Reading a Mixed Surface: Greasy Patches, One Acid and Two Lysines

Some protein surfaces offer a binder one big greasy pocket. This one offers a patchwork. Strands contribute Phe21 and Ile32 beside the polar Thr47 and the acidic Asp49, while the surrounding loops add Tyr27, Val29, Tyr79, Gly80 and Met81. Two lysines, Lys19 and Lys104, sit toward the edges. A binder has to match grease with grease and charge with opposite charge, often within a few residues.

The target is a WapI family immunity protein from Angelakisella massiliensis, and the binder is a nanobody. Every structure and ranking here comes from a prediction model's view of the interface, and nothing was tested in the lab. Numbering simply counts along each chain, not by an antibody scheme.

Target sequence: MARVHELTADAFELKLECKTFEEDLEYPVNTILTVSVCSDGFSAVTTMDIGIKALARFSKELWQLYETLSGKARLEEPYGMGDFIEFQAVKWGYIEAAGVLHHKCSQQQLSFKNEFDQTCLRHFAKELFHQYRDYLDR

Starting nanobody: EVQLQASGGGLVQAGGSLRLSCAASRSISSFYRLGWYRQAPGKQRELVASIKREGFIYYPDSVKGRFAISRDNAENTVYLQMNSLKPEDTAVYYCNTLDEEEGYFWGQGTQVTVSS

In the starting model, the binder's Tyr32 and Arg33 (CDR1) and Lys52 (CDR2) gather around the target's Asp49. Glu54, Phe56 and Tyr58 (CDR2) cover Cys105 and the loop from Tyr79 to Met81. In CDR3, Leu98 meets Phe21, Glu100 and Glu101 engage Lys19, and Tyr104 reaches Asp24 and Val29. Each variant below changes the current lead, which is the starting design at first.

The first variant is L98E/E100P, in CDR3. Leu98 lies against the target's Phe21, and Glu100 hydrogen-bonds to Lys19 through its own backbone. The pair ranks far lower, so the lead stays put. The model no longer places either residue reliably. A likely reason is that L98E sets a charge against a greasy ring, while proline restricts the backbone, though the two effects can't be separated.

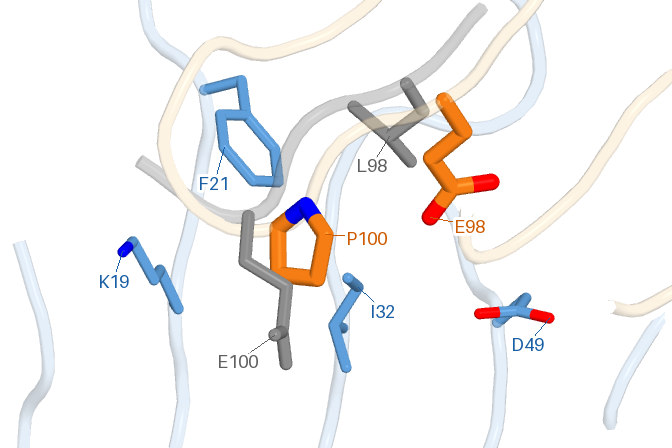
L98E/E100P in close-up, with the old side chains gray, the new ones orange, and the target's Lys19, Phe21, Ile32 and Asp49 blue. Dashes in these pictures mark polar contacts in a single prediction; the text goes by what most predictions agree on, which may be fewer bonds.

Next comes Y104V, also in CDR3. Tyr104 packs against Asp24 and Val29, and its side chain hydrogen-bonds to the backbone of Val29. The variant comes out ahead in the prediction and becomes the current lead. Val104 keeps only the Asp24 contact, and Glu101 loses its salt bridge with Lys19, but Arg33 now bonds to the backbone of Val29. Perhaps the smaller side chain lets the neighboring residues settle better; the contact list alone doesn't explain the gain.

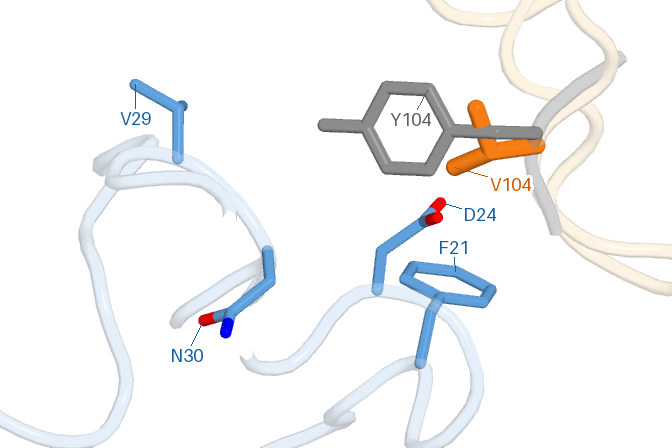
Y104V beside the target's Phe21, Asp24, Val29 and Asn30.

Y32H turns to CDR1. In the lead, Tyr32 packs on Ile32 and Asp49 and hydrogen-bonds to both Thr47 and Asp49. Computed binding goes down, and Tyr32 stays. His32 keeps the packing and the bond to Asp49 but loses the one to Thr47. Arg33 also drops its bond to Val29, although Glu101 regains Lys19. Histidine's smaller, more polar ring is probably a poorer match for a spot that is half greasy.

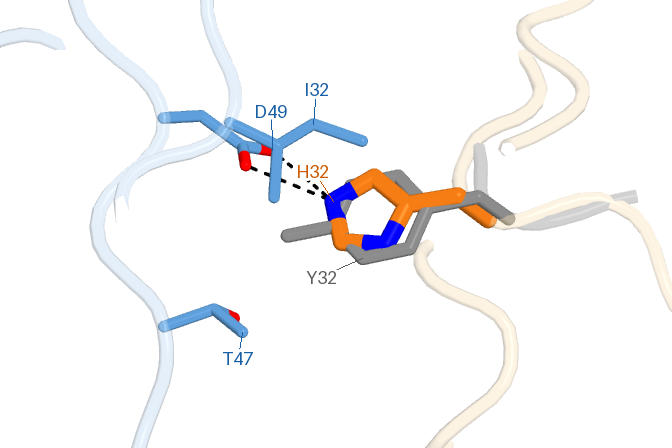
Y32H with the target's Ile32, Thr47 and Asp49.

Y32I/E54D changes the same tyrosine together with Glu54 of CDR2, which packs on Lys104 and Cys105. This variant falls far behind in the prediction and is dropped. Neither new residue has a dependable position. Isoleucine can pack against grease but has no polar group to offer Thr47 or Asp49, and aspartate is shorter than glutamate. Either change could contribute.

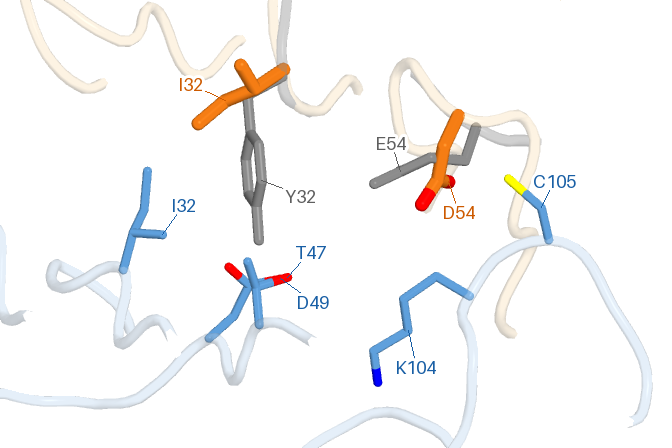
Y32I/E54D with the target's Ile32, Thr47, Asp49, Lys104 and Cys105.

K52T/E54V removes two charges from CDR2. Lys52 forms a salt bridge with Asp49 and a hydrogen bond to Thr47, though it also sits near the like-charged Lys104; Glu54 rests against Lys104 and Cys105. The pair is predicted to diminish binding severely, so the lead is unchanged. The modelled contacts at both positions become unreliable. The likely cost is electrostatic, since each lost charge had an opposite charge nearby on the target.

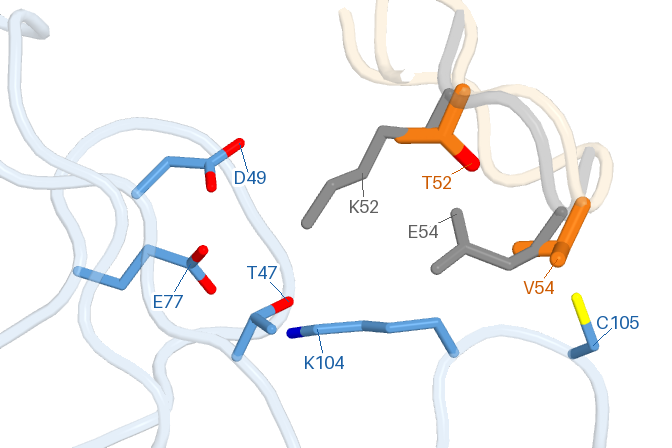
K52T/E54V, laid onto the earlier design's pose, with the target's Thr47, Asp49, Glu77, Lys104 and Cys105.

F56M is a single substitution in CDR2, where Phe56 packs on Gly80 and Met81. The variant ranks far lower, and Phe56 remains. Met56 has no trustworthy placement. Both side chains are greasy, so what this loop seems to miss is the broad, rigid aromatic ring, which methionine's flexible chain can't replace.

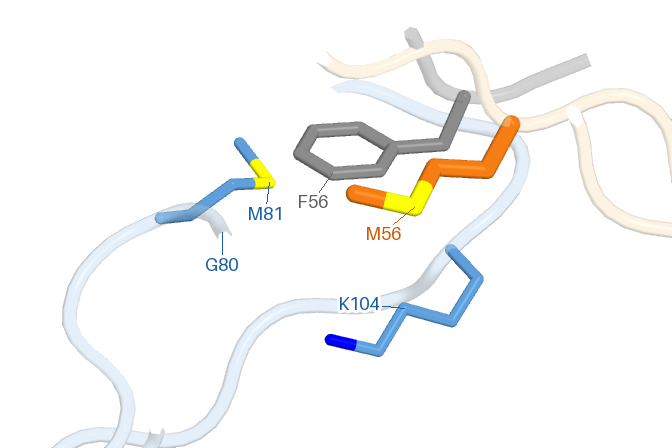
F56M with the target's Gly80, Met81 and Lys104.

N96F/L98F brings two aromatic rings into CDR3. Asn96 has no steady contact with the target, while Leu98 packs on Phe21 and Ile32. Computed binding goes up, and both substitutions carry forward in a new lead. Phe96 now packs on Tyr27, and Phe98 covers Phe21, Ile32 and Tyr27. Tyr37 and Val104 also pick up loop contacts, while hydrogen bonds from Tyr32 and Lys52 to Thr47, and from Arg33 to Val29, disappear. The added aromatic surface probably outweighs those losses, but the pair doesn't show which phenylalanine matters more.

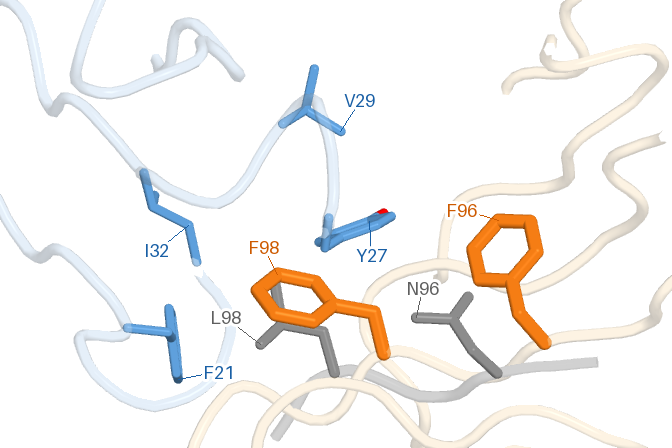
N96F/L98F with the target's Phe21, Tyr27, Val29 and Ile32.

R33G/V104I pairs CDR1 with CDR3. Arg33 holds a salt bridge with Asp49, and Val104 packs on Asp24 and Tyr27. The result is a large predicted drop, and the lead holds. Ile104 keeps its packing and gains a backbone hydrogen bond to Asp24, but Gly33 makes no lasting contact, and Phe96 and Phe98 both lose Tyr27. Losing arginine's positive charge beside Asp49 is a plausible cause, though isoleucine's share is unknown.

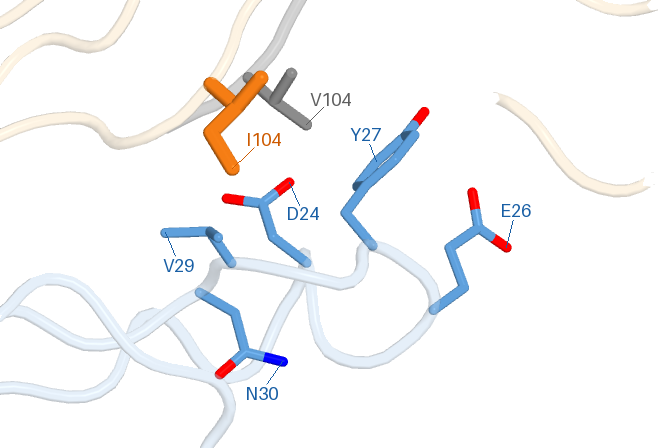
The V104I half of this variant, with the target's Asp24, Glu26, Tyr27, Val29 and Asn30.

F56T/Y58G strips two aromatic residues from CDR2: Phe56, on Gly80 and Met81, and Tyr58, on Tyr79. It comes out far behind in the prediction and goes no further. The model can't settle either replacement. Threonine and glycine offer much less surface to this loop, which fits the earlier loss with methionine at position 56, but Tyr58's own contribution stays unresolved.

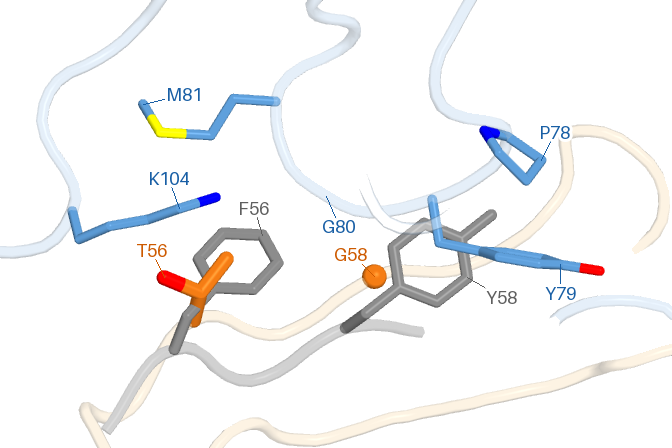
F56T/Y58G with the target's Pro78, Tyr79, Gly80, Met81 and Lys104.

Y32E/R33Y rewrites the CDR1 residues facing Asp49. Tyr32 packs on Ile32 and Asp49 and hydrogen-bonds to the latter; Arg33 forms its salt bridge there. Binding is predicted to diminish greatly, so both originals stay. The new contacts can't be read with confidence. The variant trades a positive charge for a neutral ring and adds a negative one near an acid, so repulsion is the likely problem.

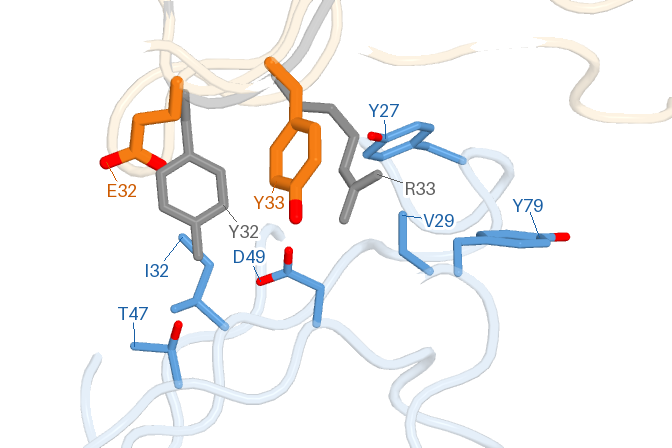
Y32E/R33Y, laid onto the earlier design's pose, with the target's Tyr27, Val29, Ile32, Thr47, Asp49 and Tyr79.

E102Q/G103Y alters a stretch of CDR3 that makes only slight contact: Glu102 with Asp24, and Gly103 with Phe21 and Asp24. Even so, the variant ranks far below the lead, which survives. The model gives no clear view of the new residues. Tyrosine is far bulkier than glycine and may not fit here, but the pairing leaves that unproven.

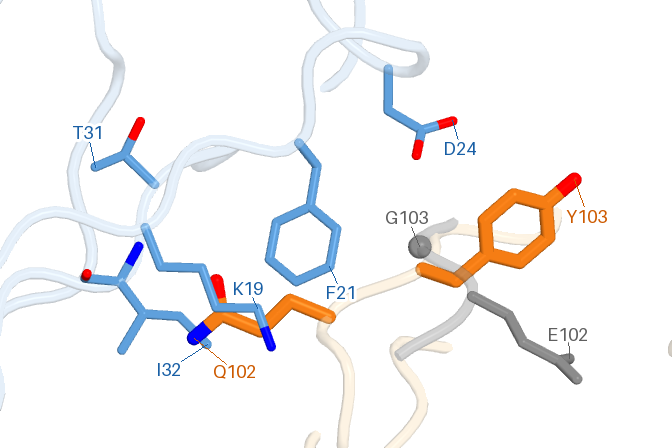
E102Q/G103Y, laid onto the earlier design's pose, with the target's Lys19, Phe21, Asp24, Thr31 and Ile32.

Y32K puts a positive charge where Tyr32 packs on Ile32 and Asp49 and hydrogen-bonds to Asp49. It ranks lower, and the tyrosine is kept. Lys32 does form a salt bridge with Asp49 and a hydrogen bond to Thr47. But Lys52 gives up Asp49 for Glu77, and Phe96 loses Tyr27. Asp49 already had two positive partners, so a third probably competes more than it adds.

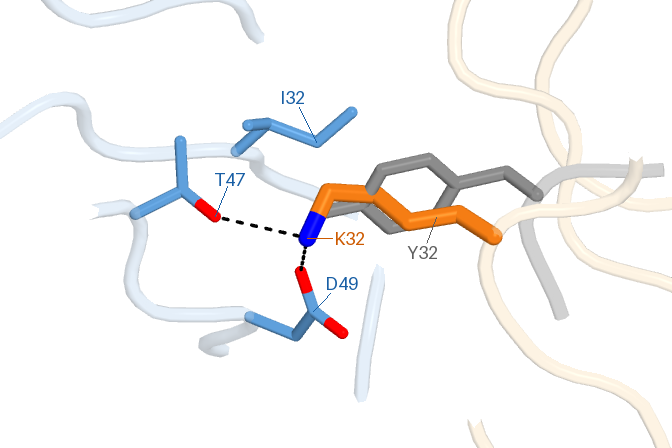
Y32K with the target's Ile32, Thr47 and Asp49.

E54N/F98L changes Glu54, which packs on Lys104 and Cys105, and Phe98, which covers Phe21, Tyr27 and Ile32. The variant comes out behind, leaving the lead intact. Asn54 keeps Cys105 but not Lys104, and Leu98 keeps only Phe21. Less greasy surface and a missing negative charge could both contribute.

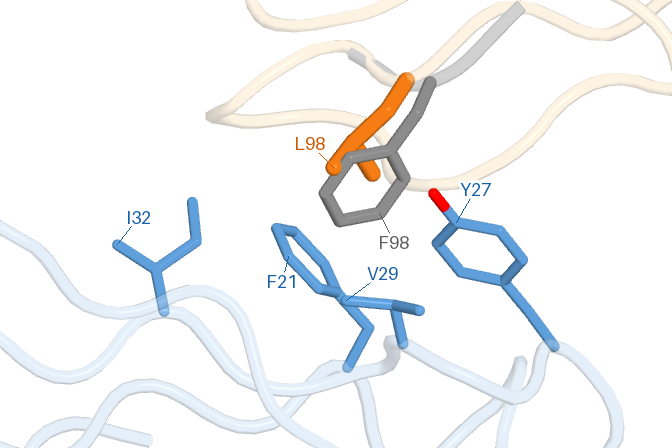
The F98L half of this variant, with the target's Phe21, Tyr27, Val29 and Ile32.

E100V tests CDR3 alone at Glu100, whose backbone hydrogen-bonds to Lys19. Computed binding goes down, and Glu100 stays. Val100 packs on Phe21 instead, and the bond to Lys19 is gone. The new greasy contact apparently doesn't repay that bond and the loss of a negative charge near a lysine.

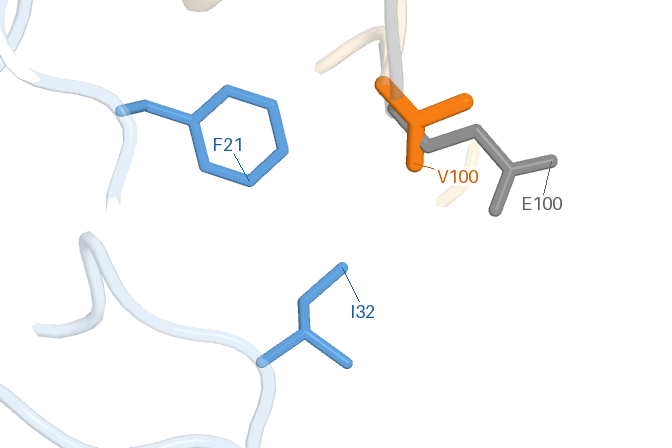
E100V with the target's Phe21 and Ile32.

E54Y swaps the acid over Lys104 and Cys105 for a large ring. The variant drops far down the ranking, so Glu54 remains. Yet Tyr54 still packs on both residues, Tyr32 gains a bond to Thr47, and Lys52 gains a salt bridge with Glu77. These contacts don't explain the fall; the missing negative charge near Lys104 is one possible cause.

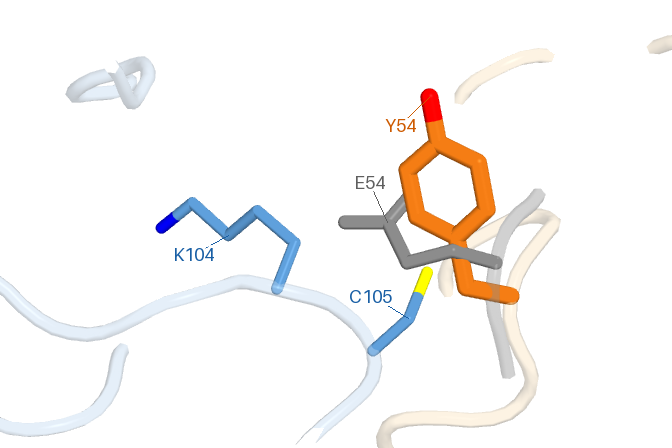
E54Y with the target's Lys104 and Cys105.

D99K/E100L replaces two neighboring acids in CDR3. Asp99 just grazes Phe21, while Glu100 makes the backbone bond to Lys19. The pair is predicted to weaken binding, and the lead is retained. Lys99 finds no stable partner, and Leu100 only brushes Phe21 and Ile32. As with valine, grease at position 100 doesn't seem to make up for the lost link to Lys19.

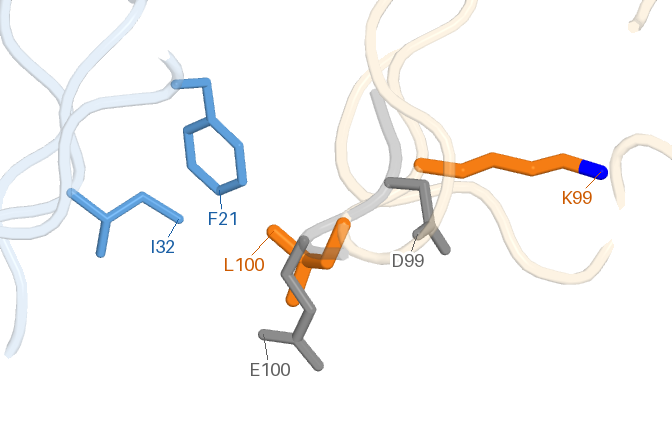
D99K/E100L with the target's Phe21 and Ile32.

The overall best is therefore the starting nanobody with Y104V, N96F and L98F, and it ranks far above the start in the prediction.

Final nanobody: EVQLQASGGGLVQAGGSLRLSCAASRSISSFYRLGWYRQAPGKQRELVASIKREGFIYYPDSVKGRFAISRDNAENTVYLQMNSLKPEDTAVYYCFTFDEEEGVFWGQGTQVTVSS

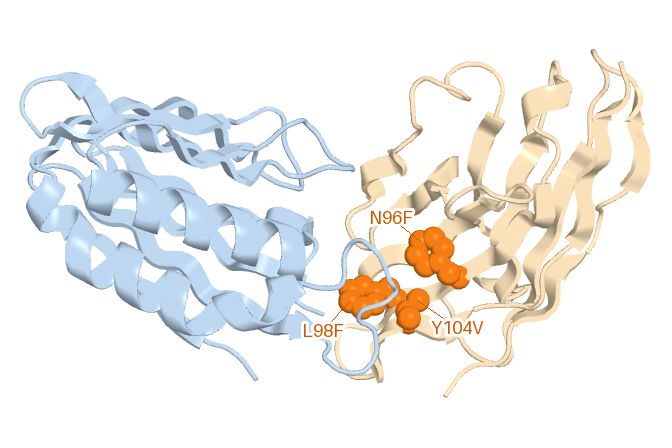
The whole final complex, with the target pale blue, the binder pale orange, and the side chains that differ from the start as orange spheres.

What does this target want from a binder? Around Asp49, the predictions favor tyrosine at position 32, which can pack and hydrogen-bond at once; histidine and lysine each rank lower there. Positive charge at 33 and 52 fits the same acid, though both were changed only alongside other residues. At 54, keep glutamate near Lys104: tyrosine alone does badly, and the other replacements came in pairs.

Against the Tyr79 to Met81 loop, position 56 wants phenylalanine, and even greasy methionine falls far behind. Tyrosine at 58 looks useful but was never isolated. Across Phe21, Tyr27 and Ile32, phenylalanines at 96 and 98 are favored as a pair, with valine at 104 preferred over tyrosine. Near Lys19, glutamate at 100 beats valine, and Glu101 supplies a salt bridge that was never directly tested.

The predictions advise against acids facing Asp49 or the greasy strand, against trading away the charges that pair with the target's own, and against assuming that a new contact means better binding. Several variants gained contacts and still fell behind.